# Side-chain swaps in a nanobody against a cyclic nucleotide-binding domain protein

The target is a cyclic nucleotide-binding domain-containing protein from Actinomycetota.

Target sequence: MRGRDNYLDHLARVPMFSACSKKELEKIGRASDEIHVDTGHVLVEEGKPGHEFFLILDGTANVLRNGRKIATLGRGQYFGELSLLDRGPRSATVKAATDLDVLVLGQREFGGVLDSVPALSRKLLAAMASRLRAADTKALAH

Starting nanobody, numbered sequentially: QVQLQESGGGLVQPGGSLRLSCAASGTIRSLLFWGWYRQAPGKERELVASILGHSIKNYAESVEGRFTISRDNVKNTLYLQMNSLKPEDTAMYYCRDMRTLSWGQGTQVTVSS

Here is the predicted structure of the unmutated complex.
């Protein structure tokens, strides 16, 4: 278990939080938890309701849909956000491919952080736009 | 910070059932990720079941289908429903807050005819 000062130092180095002030990092730190999960553990299950946002601090996770691996996520990448944004079921299963350290925000905390930390909201929107462009590139290149 | 107290252990015959409880007190936020471990005589502690957040559950292969982990956030209590008990399930069972690494005192489960 890392101390709070070490946790805030870790958060400061996460690219998604790079534009956050010290006060904003403290808000994120108070709202979130760092957890460690072993290889093979499931963090998000396809088709189930979801109440958490996850950001990988270290390690990798596999994204599976219909039992097939469709992506690998690593340090600085996130998952679980769609269920919190649109309140729909989880769109894929996310399973630790290595031991993971992840930041976790519950549904209420995620909303509160988005409302009170504009730098994070802008970074999240930019990341989502990038994912959308990658999907559109495949469609447009038909 | 988080104090954990297990209960519900006892002596049962093979095929029987027990329900373990772990009452938590202290800081509620630290209960995001917790679970049950067990330690049989002469063996290392092993993970039996864990729950992350609201409903993400992971089980040891040896207990899957027989044991069910659940939580009651109003009572701050973690449960382990153990069905179809076998002699090899005999162990001291511990509750653990897997974020803070806090342990409970343990509750003994003995499965013997």
């Amino acid at each position: 278990m890392r101390g709070r000062d070490n946790y805030l130092d870790h958060l400061a180095r996460v690219p998604m939080f790079s534009a956050c002030s010290k006060k904003e990092l403290e808000k994120i730190g108070r709202a979130s938890d760092e957890i460690h999960v072993d290889t093979g553990h499931v963090l998000v299950e396809e088709g189930k309701p979801g109440h958490e946002f996850f950001l990988i601090l270290d390690g990798t996770a596999n994204v599976l849909r219909n039992g097939r691996k469709i992506a690998t996520l690593g340090r600085g990448q996130y998952f679980g956000e769609l269920s919190l944004l649109d309140r729909g079921p989880r769109s894929a299963t996310v399973k630790a491919a290595t031991d993971l350290d992840v930041l976790v925000l519950g549904q209420r905390e995620f909303g509160g952080v988005l409302d009170s930390v504009p730098a994070l909201s802008r970074k999240l929107l930019a990341a989502m736009a990038s994912r959308l462009r990658a999907a559109d590139t495949k469609a447009l290149a038909h | 910070q988080v104090q954990l107290q297990e209960s519900g252990g006892g002596l049962v015959q093979p095929g029987g059932s027990l329900r373990l409880s772990c009452a938590a007190s202290g800081t509620i936020r630290s209960l995001l990720f917790w679970g049950w471990y067990r330690q049989a005589p002469g063996k290392e502690r092993e993970l039996v079941a864990s729950i992350l957040g609201h409903s993400i559950k992971n089980y040891a292969e040896s207990v899957e289908g027989r044991f069910t982990i659940s939580r009651d956030n109003v009572k701050n209590t973690l449960y382990l429903q153990m069905n179809s008990l076998k002699p090899e399930d005999t162990a001291m069972y511990y509750c653990r807050d897997m974020r803070t690494l806090s342990w409970g005192q343990g509750t003994q489960v003995t499965v013997s005819s």

All structures and binding effects described here come from computation rather than measurement.

## CDR1 and its partner loops

The binder's Arg29 forms a salt bridge with target Asp33 and hydrogen-bonds to the backbone of target Ser32. What does the swap R29L do?

Prediction: Computed binding goes down, and the variant has no reliable pose. Leucine's side chain can make neither polar contact, which probably explains the loss.

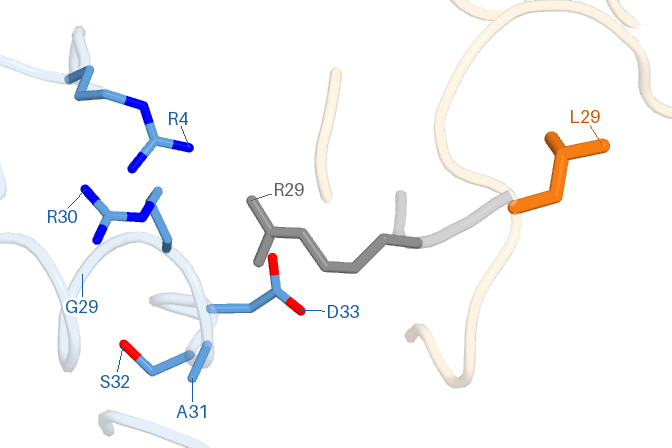
R29L overlaid on the earlier pose, with the old side chain gray, the new one orange, and target residues including Ser32 and Asp33 blue. Throughout, dashed lines are the polar contacts of just the one model drawn; some don't hold up in repeat predictions, and the text doesn't count them.

Binder Phe33 rests against target Ile35 and Val37, Leu52 meets target Ile35, Leu43 and Phe54, and Thr100 grazes target Met1. How do F33H, L52K and T100F fare together?

Prediction: The modelled interaction gets weaker, and placement becomes uncertain. Polar groups may suit this hydrophobic patch poorly, though no single swap can be blamed.

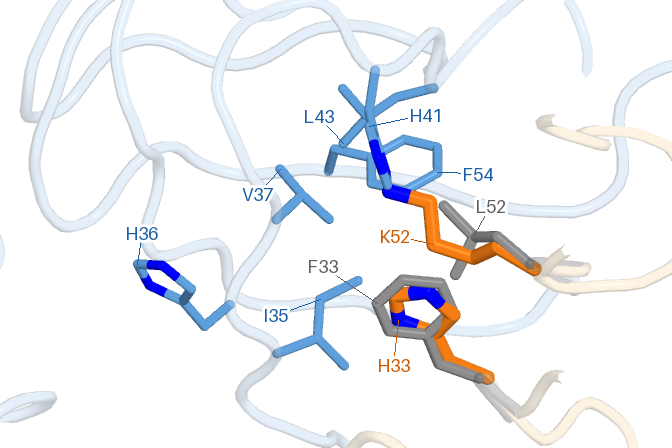
L52K and F33H overlaid on the earlier pose, near target Ile35, Val37, Leu43 and Phe54.

Binder Leu32 touches target Val104. What if L32V shortens it?

Prediction: Computed binding is about the same, so the start remains the running best. Val32 makes no steady contact and binder Leu52 loses target Leu43, but binder Leu31 now reaches Val104, perhaps compensating.

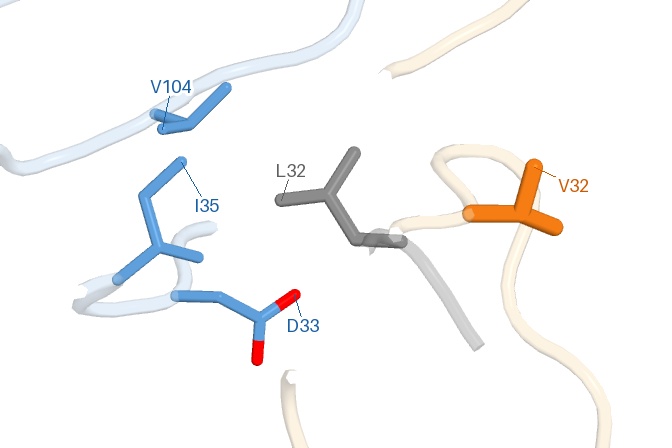
L32V with target Asp33, Ile35 and Val104.

What about R29E, L32V and F33Y, which change the binder residues touching target Ser32, Asp33, Val104, Ile35 and Val37?

Prediction: Binding is modelled as weaker, with no dependable pose. Glutamate could repel target Asp33, but this variant does not isolate that effect.

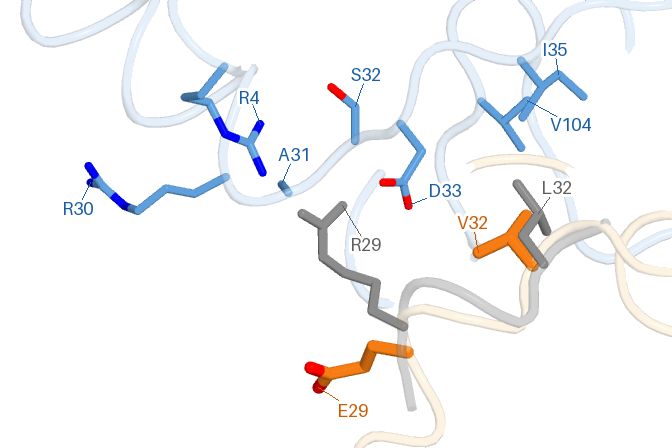
R29E and L32V with target Ser32, Asp33 and Val104.

Binder Asn58 lies against target His41 and hydrogen-bonds to the Val42 backbone. Binder Arg99 touches target Met1 and Ile35 and, like Arg29, pairs with Asp33. What follows from R29N, N58Y and R99L?

Prediction: Computed binding goes down, and the new contacts are unresolved. Removing both salt bridges is a plausible cause, although the swap at 58 may contribute.

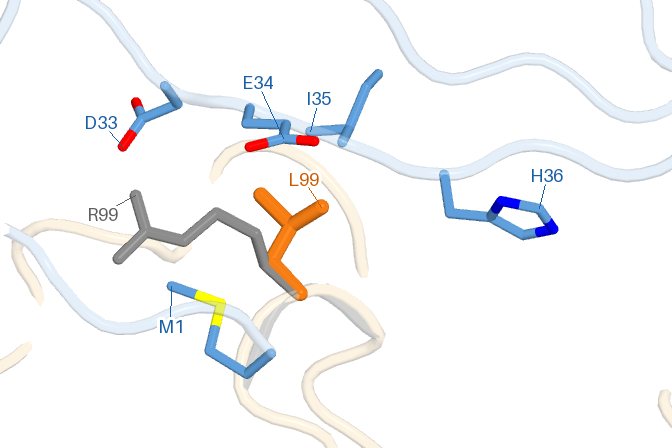
R99L overlaid on the earlier pose, near target Met1, Asp33 and Ile35.

R29K keeps the charge facing target Asp33, L32V trims the side chain at target Val104, and N58G removes the one at target His41 and Val42. How does the combination compare?

Prediction: The modelled interaction gets weaker, with no settled arrangement. Lysine may not reproduce arginine's hydrogen bonds, or glycine may loosen CDR2; these effects cannot be separated here.

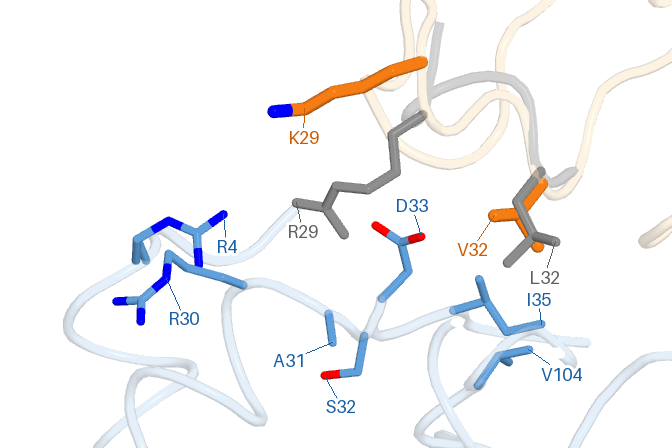
R29K and L32V overlaid on the earlier pose, near target Ser32, Asp33 and Val104.

## CDR2 and the target loop around His41

Binder Leu32 meets target Val104, Leu52 meets target Ile35, Leu43 and Phe54, and Asn58 meets target His41 and Val42. What happens with L32E, L52H and N58H?

Prediction: Computed binding drops, and the pose is uncertain. Making two hydrophobic contacts polar could be costly, as could losing the asparagine.

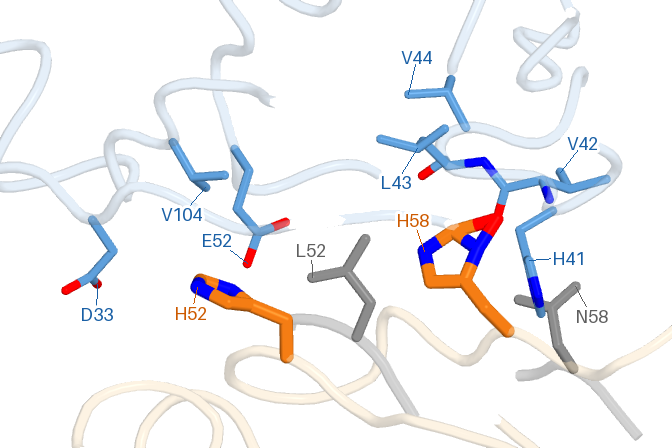
L52H and N58H with target His41, Val42 and Leu43.

Binder Ser50 only brushes target His41. What does the much longer side chain of S50R do?

Prediction: The modelled interaction gets weaker, and the binder cannot be placed reliably. There may be too little room for a large, charged residue.

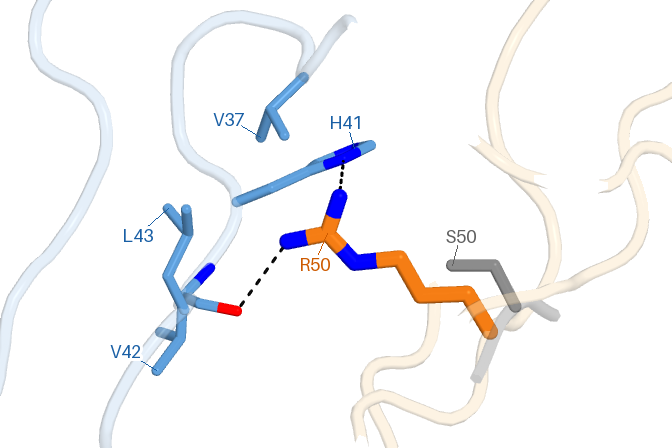
S50R with target Val37, His41, Val42 and Leu43.

N58L puts a similarly sized hydrocarbon where asparagine touches target His41 and bonds to the Val42 backbone. How does it compare?

Prediction: Expected binding is weaker, without a trustworthy pose. Leucine's side chain cannot hydrogen-bond, suggesting that size alone is insufficient here.

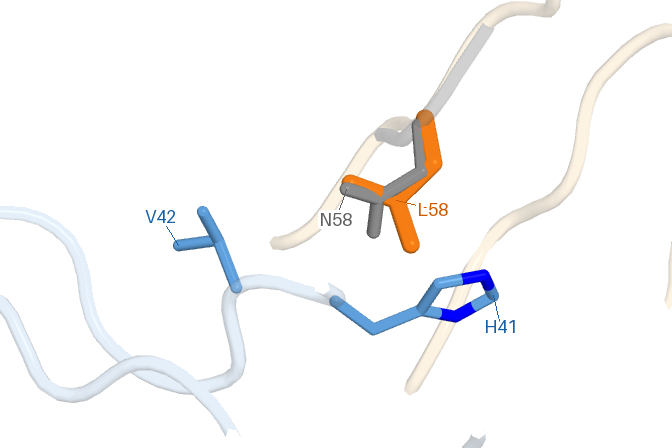
N58L overlaid on the earlier pose, beside target His41 and Val42.

And N58K, which offers an amine in place of the amide at target His41 and Val42?

Prediction: Computed binding again goes down, with unresolved contacts, and the start is still the running best. Lysine can donate hydrogen bonds, but its length and charge probably fit less well than a short, neutral amide.

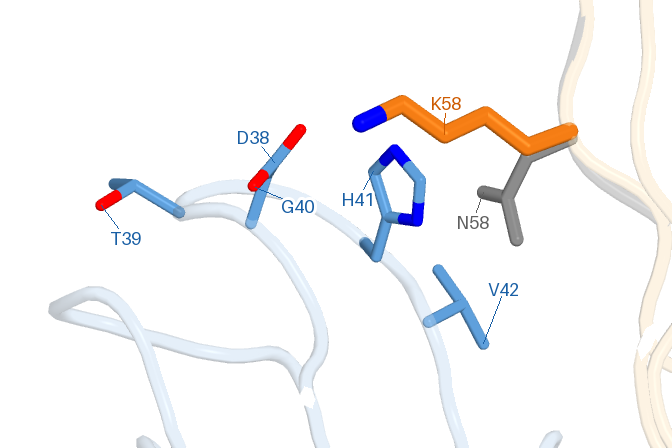
N58K overlaid on the earlier pose, near target Asp38, His41 and Val42.

Binder Ile56 lies along target Val42, Leu43 and Val44. What does the unbranched side chain of I56M do?

Prediction: Computed binding goes up, making this variant the running best. Met56 keeps those contacts and adds target Glu45, probably through its longer, flexible reach. Elsewhere, binder Phe33 meets target His41, framework Tyr37 hydrogen-bonds to target Asp38, and binder Met98 pairs backbone to backbone with target His36.

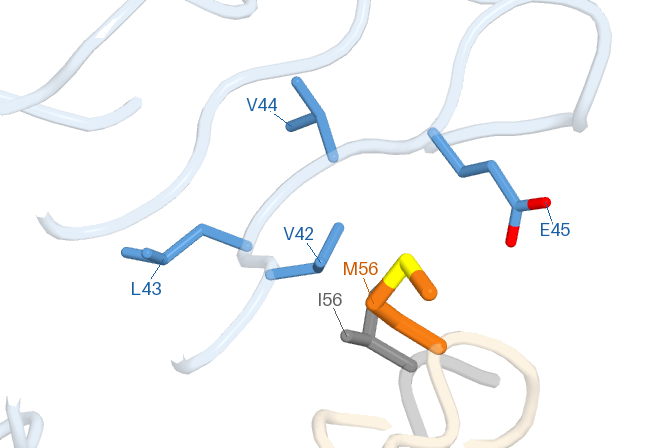
I56M with target Val42, Leu43, Val44 and Glu45.

## CDR3, the target strand and the adjoining surface

Binder Met98 engages target His36 through that backbone hydrogen bond. What changes with M98Y?

Prediction: The modelled interaction gets stronger, and the swap is carried forward. Tyr98 keeps the backbone bond while touching and hydrogen-bonding to target His41, a plausible source of the gain. Binder Phe33 shifts from target Val37 and His41 to Val104, which binder Leu32 leaves, and binder Leu52 picks up Val37 and His41.

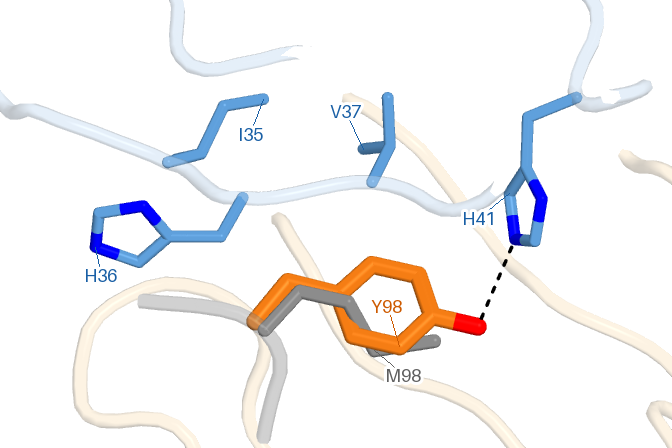
M98Y with target Ile35, His36, Val37 and His41.

Binder Phe33 now touches target Ile35 and Val104, Leu52 touches target Val37, His41 and Leu43, and Lys57 has no steady partner. How do F33Y, L52I and K57L fare?

Prediction: Modelled binding is stronger, and all three swaps join the running best. Binder Tyr33 adds target Asp33, Ile52 trades target Val37 for Phe54, and Leu57 likewise has no steady partner. Binder Tyr98 leans onto Val37 instead of His41 but keeps its hydrogen bonds. A better fit over the hydrophobic patch is plausible, though no swap earns the credit alone.

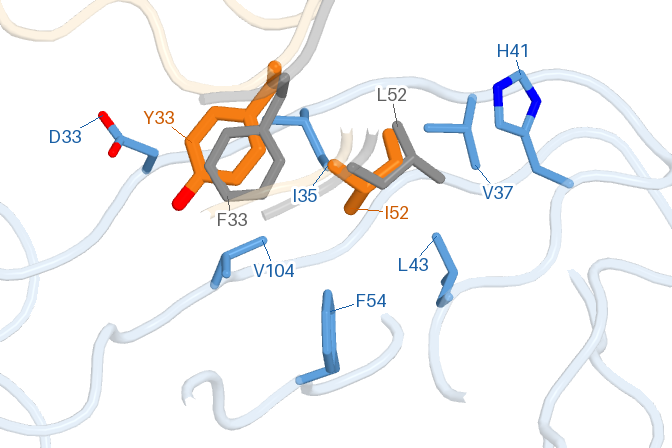
L52I and F33Y with target Asp33, Ile35, His41, Leu43, Phe54 and Val104.

Binder Met56 spans target Val42 through Glu45. What does M56K do, bringing a positive charge to that stretch?

Prediction: Computed binding goes down, so methionine stays. Lys56 holds no steady contact, and binder Tyr37 no longer nestles against target Asp38. Nonpolar contact appears to matter more here than any attraction to Glu45.

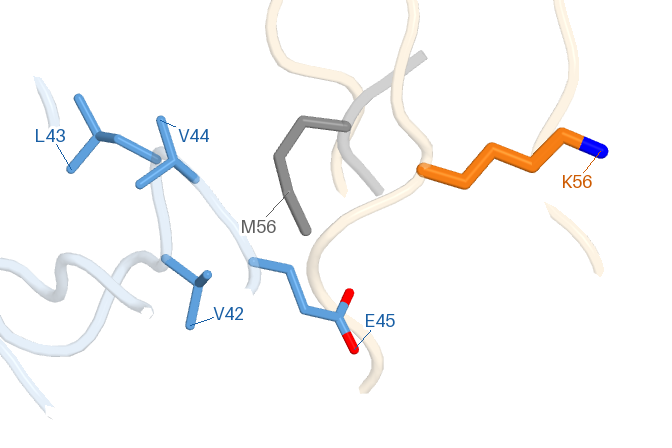
M56K with target Val42, Leu43, Val44 and Glu45.

Binder Tyr98 touches target Val37 and hydrogen-bonds to His41 and the His36 backbone. What if Y98F removes its hydroxyl?

Prediction: The modelled interaction is essentially unchanged, and the running best keeps tyrosine. Phe98 retains the backbone bond and rests against His41, giving up Val37 and the His41 hydrogen bond. The ring probably matters more than the hydroxyl.

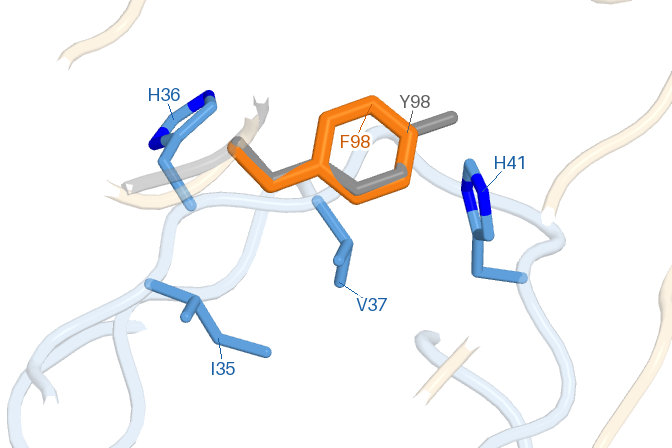
Y98F with target Ile35, His36, Val37 and His41.

Binder Arg99 sits against target Asp33. What is the effect of R99Y?

Prediction: Computed binding is far weaker, with no credible pose, so arginine stays. Although the running best shows no salt bridge here, a flexible, positive side chain probably suits target Asp33 and neighbouring Glu34 much better than a neutral ring.

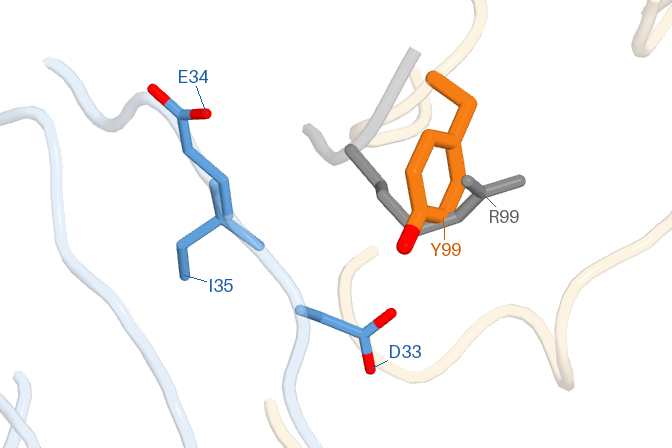
R99Y overlaid on the earlier pose, near target Asp33, Glu34 and Ile35.

## The whole interface

The best design carries F33Y, L52I, I56M, K57L and M98Y. Its predicted binding is far stronger than the start's, and its interface is modelled with confidence.

Final sequence: QVQLQESGGGLVQPGGSLRLSCAASGTIRSLLYWGWYRQAPGKERELVASIIGHSMLNYAESVEGRFTISRDNVKNTLYLQMNSLKPEDTAMYYCRDYRTLSWGQGTQVTVSS

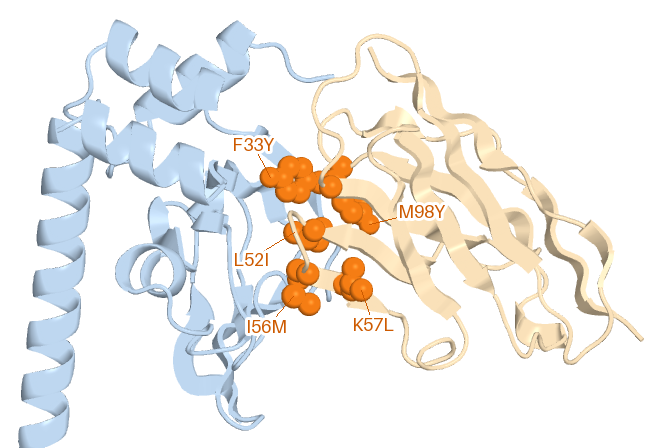
The final complex, with the target pale blue, the binder pale orange, and side chains that differ from the start as orange spheres.

What does this target want from a binder? The predictions favor hydrophobic side chains at binder positions 33 and 52, covering target Ile35, Val104, Leu43 and Phe54. Tyrosine and isoleucine serve there, though their benefit appears only jointly with Leu57. Along the target's His41 to Glu45 loop, the predictions favor methionine at binder position 56, asparagine at 58 for the backbone hydrogen bond, and a small serine at 50. Nearby, framework Tyr37 bonds to target Asp38.

Beside the target strand, they favor an aromatic ring at binder position 98, with or without a hydroxyl, and arginine at 99. Arginine at 29 also looks worth keeping, although that evidence comes from the starting design and it is not among the final contacts.

The predictions argue against lysine at 56, leucine or lysine at 58, arginine at 50, leucine at 29 and, most strongly, tyrosine at 99.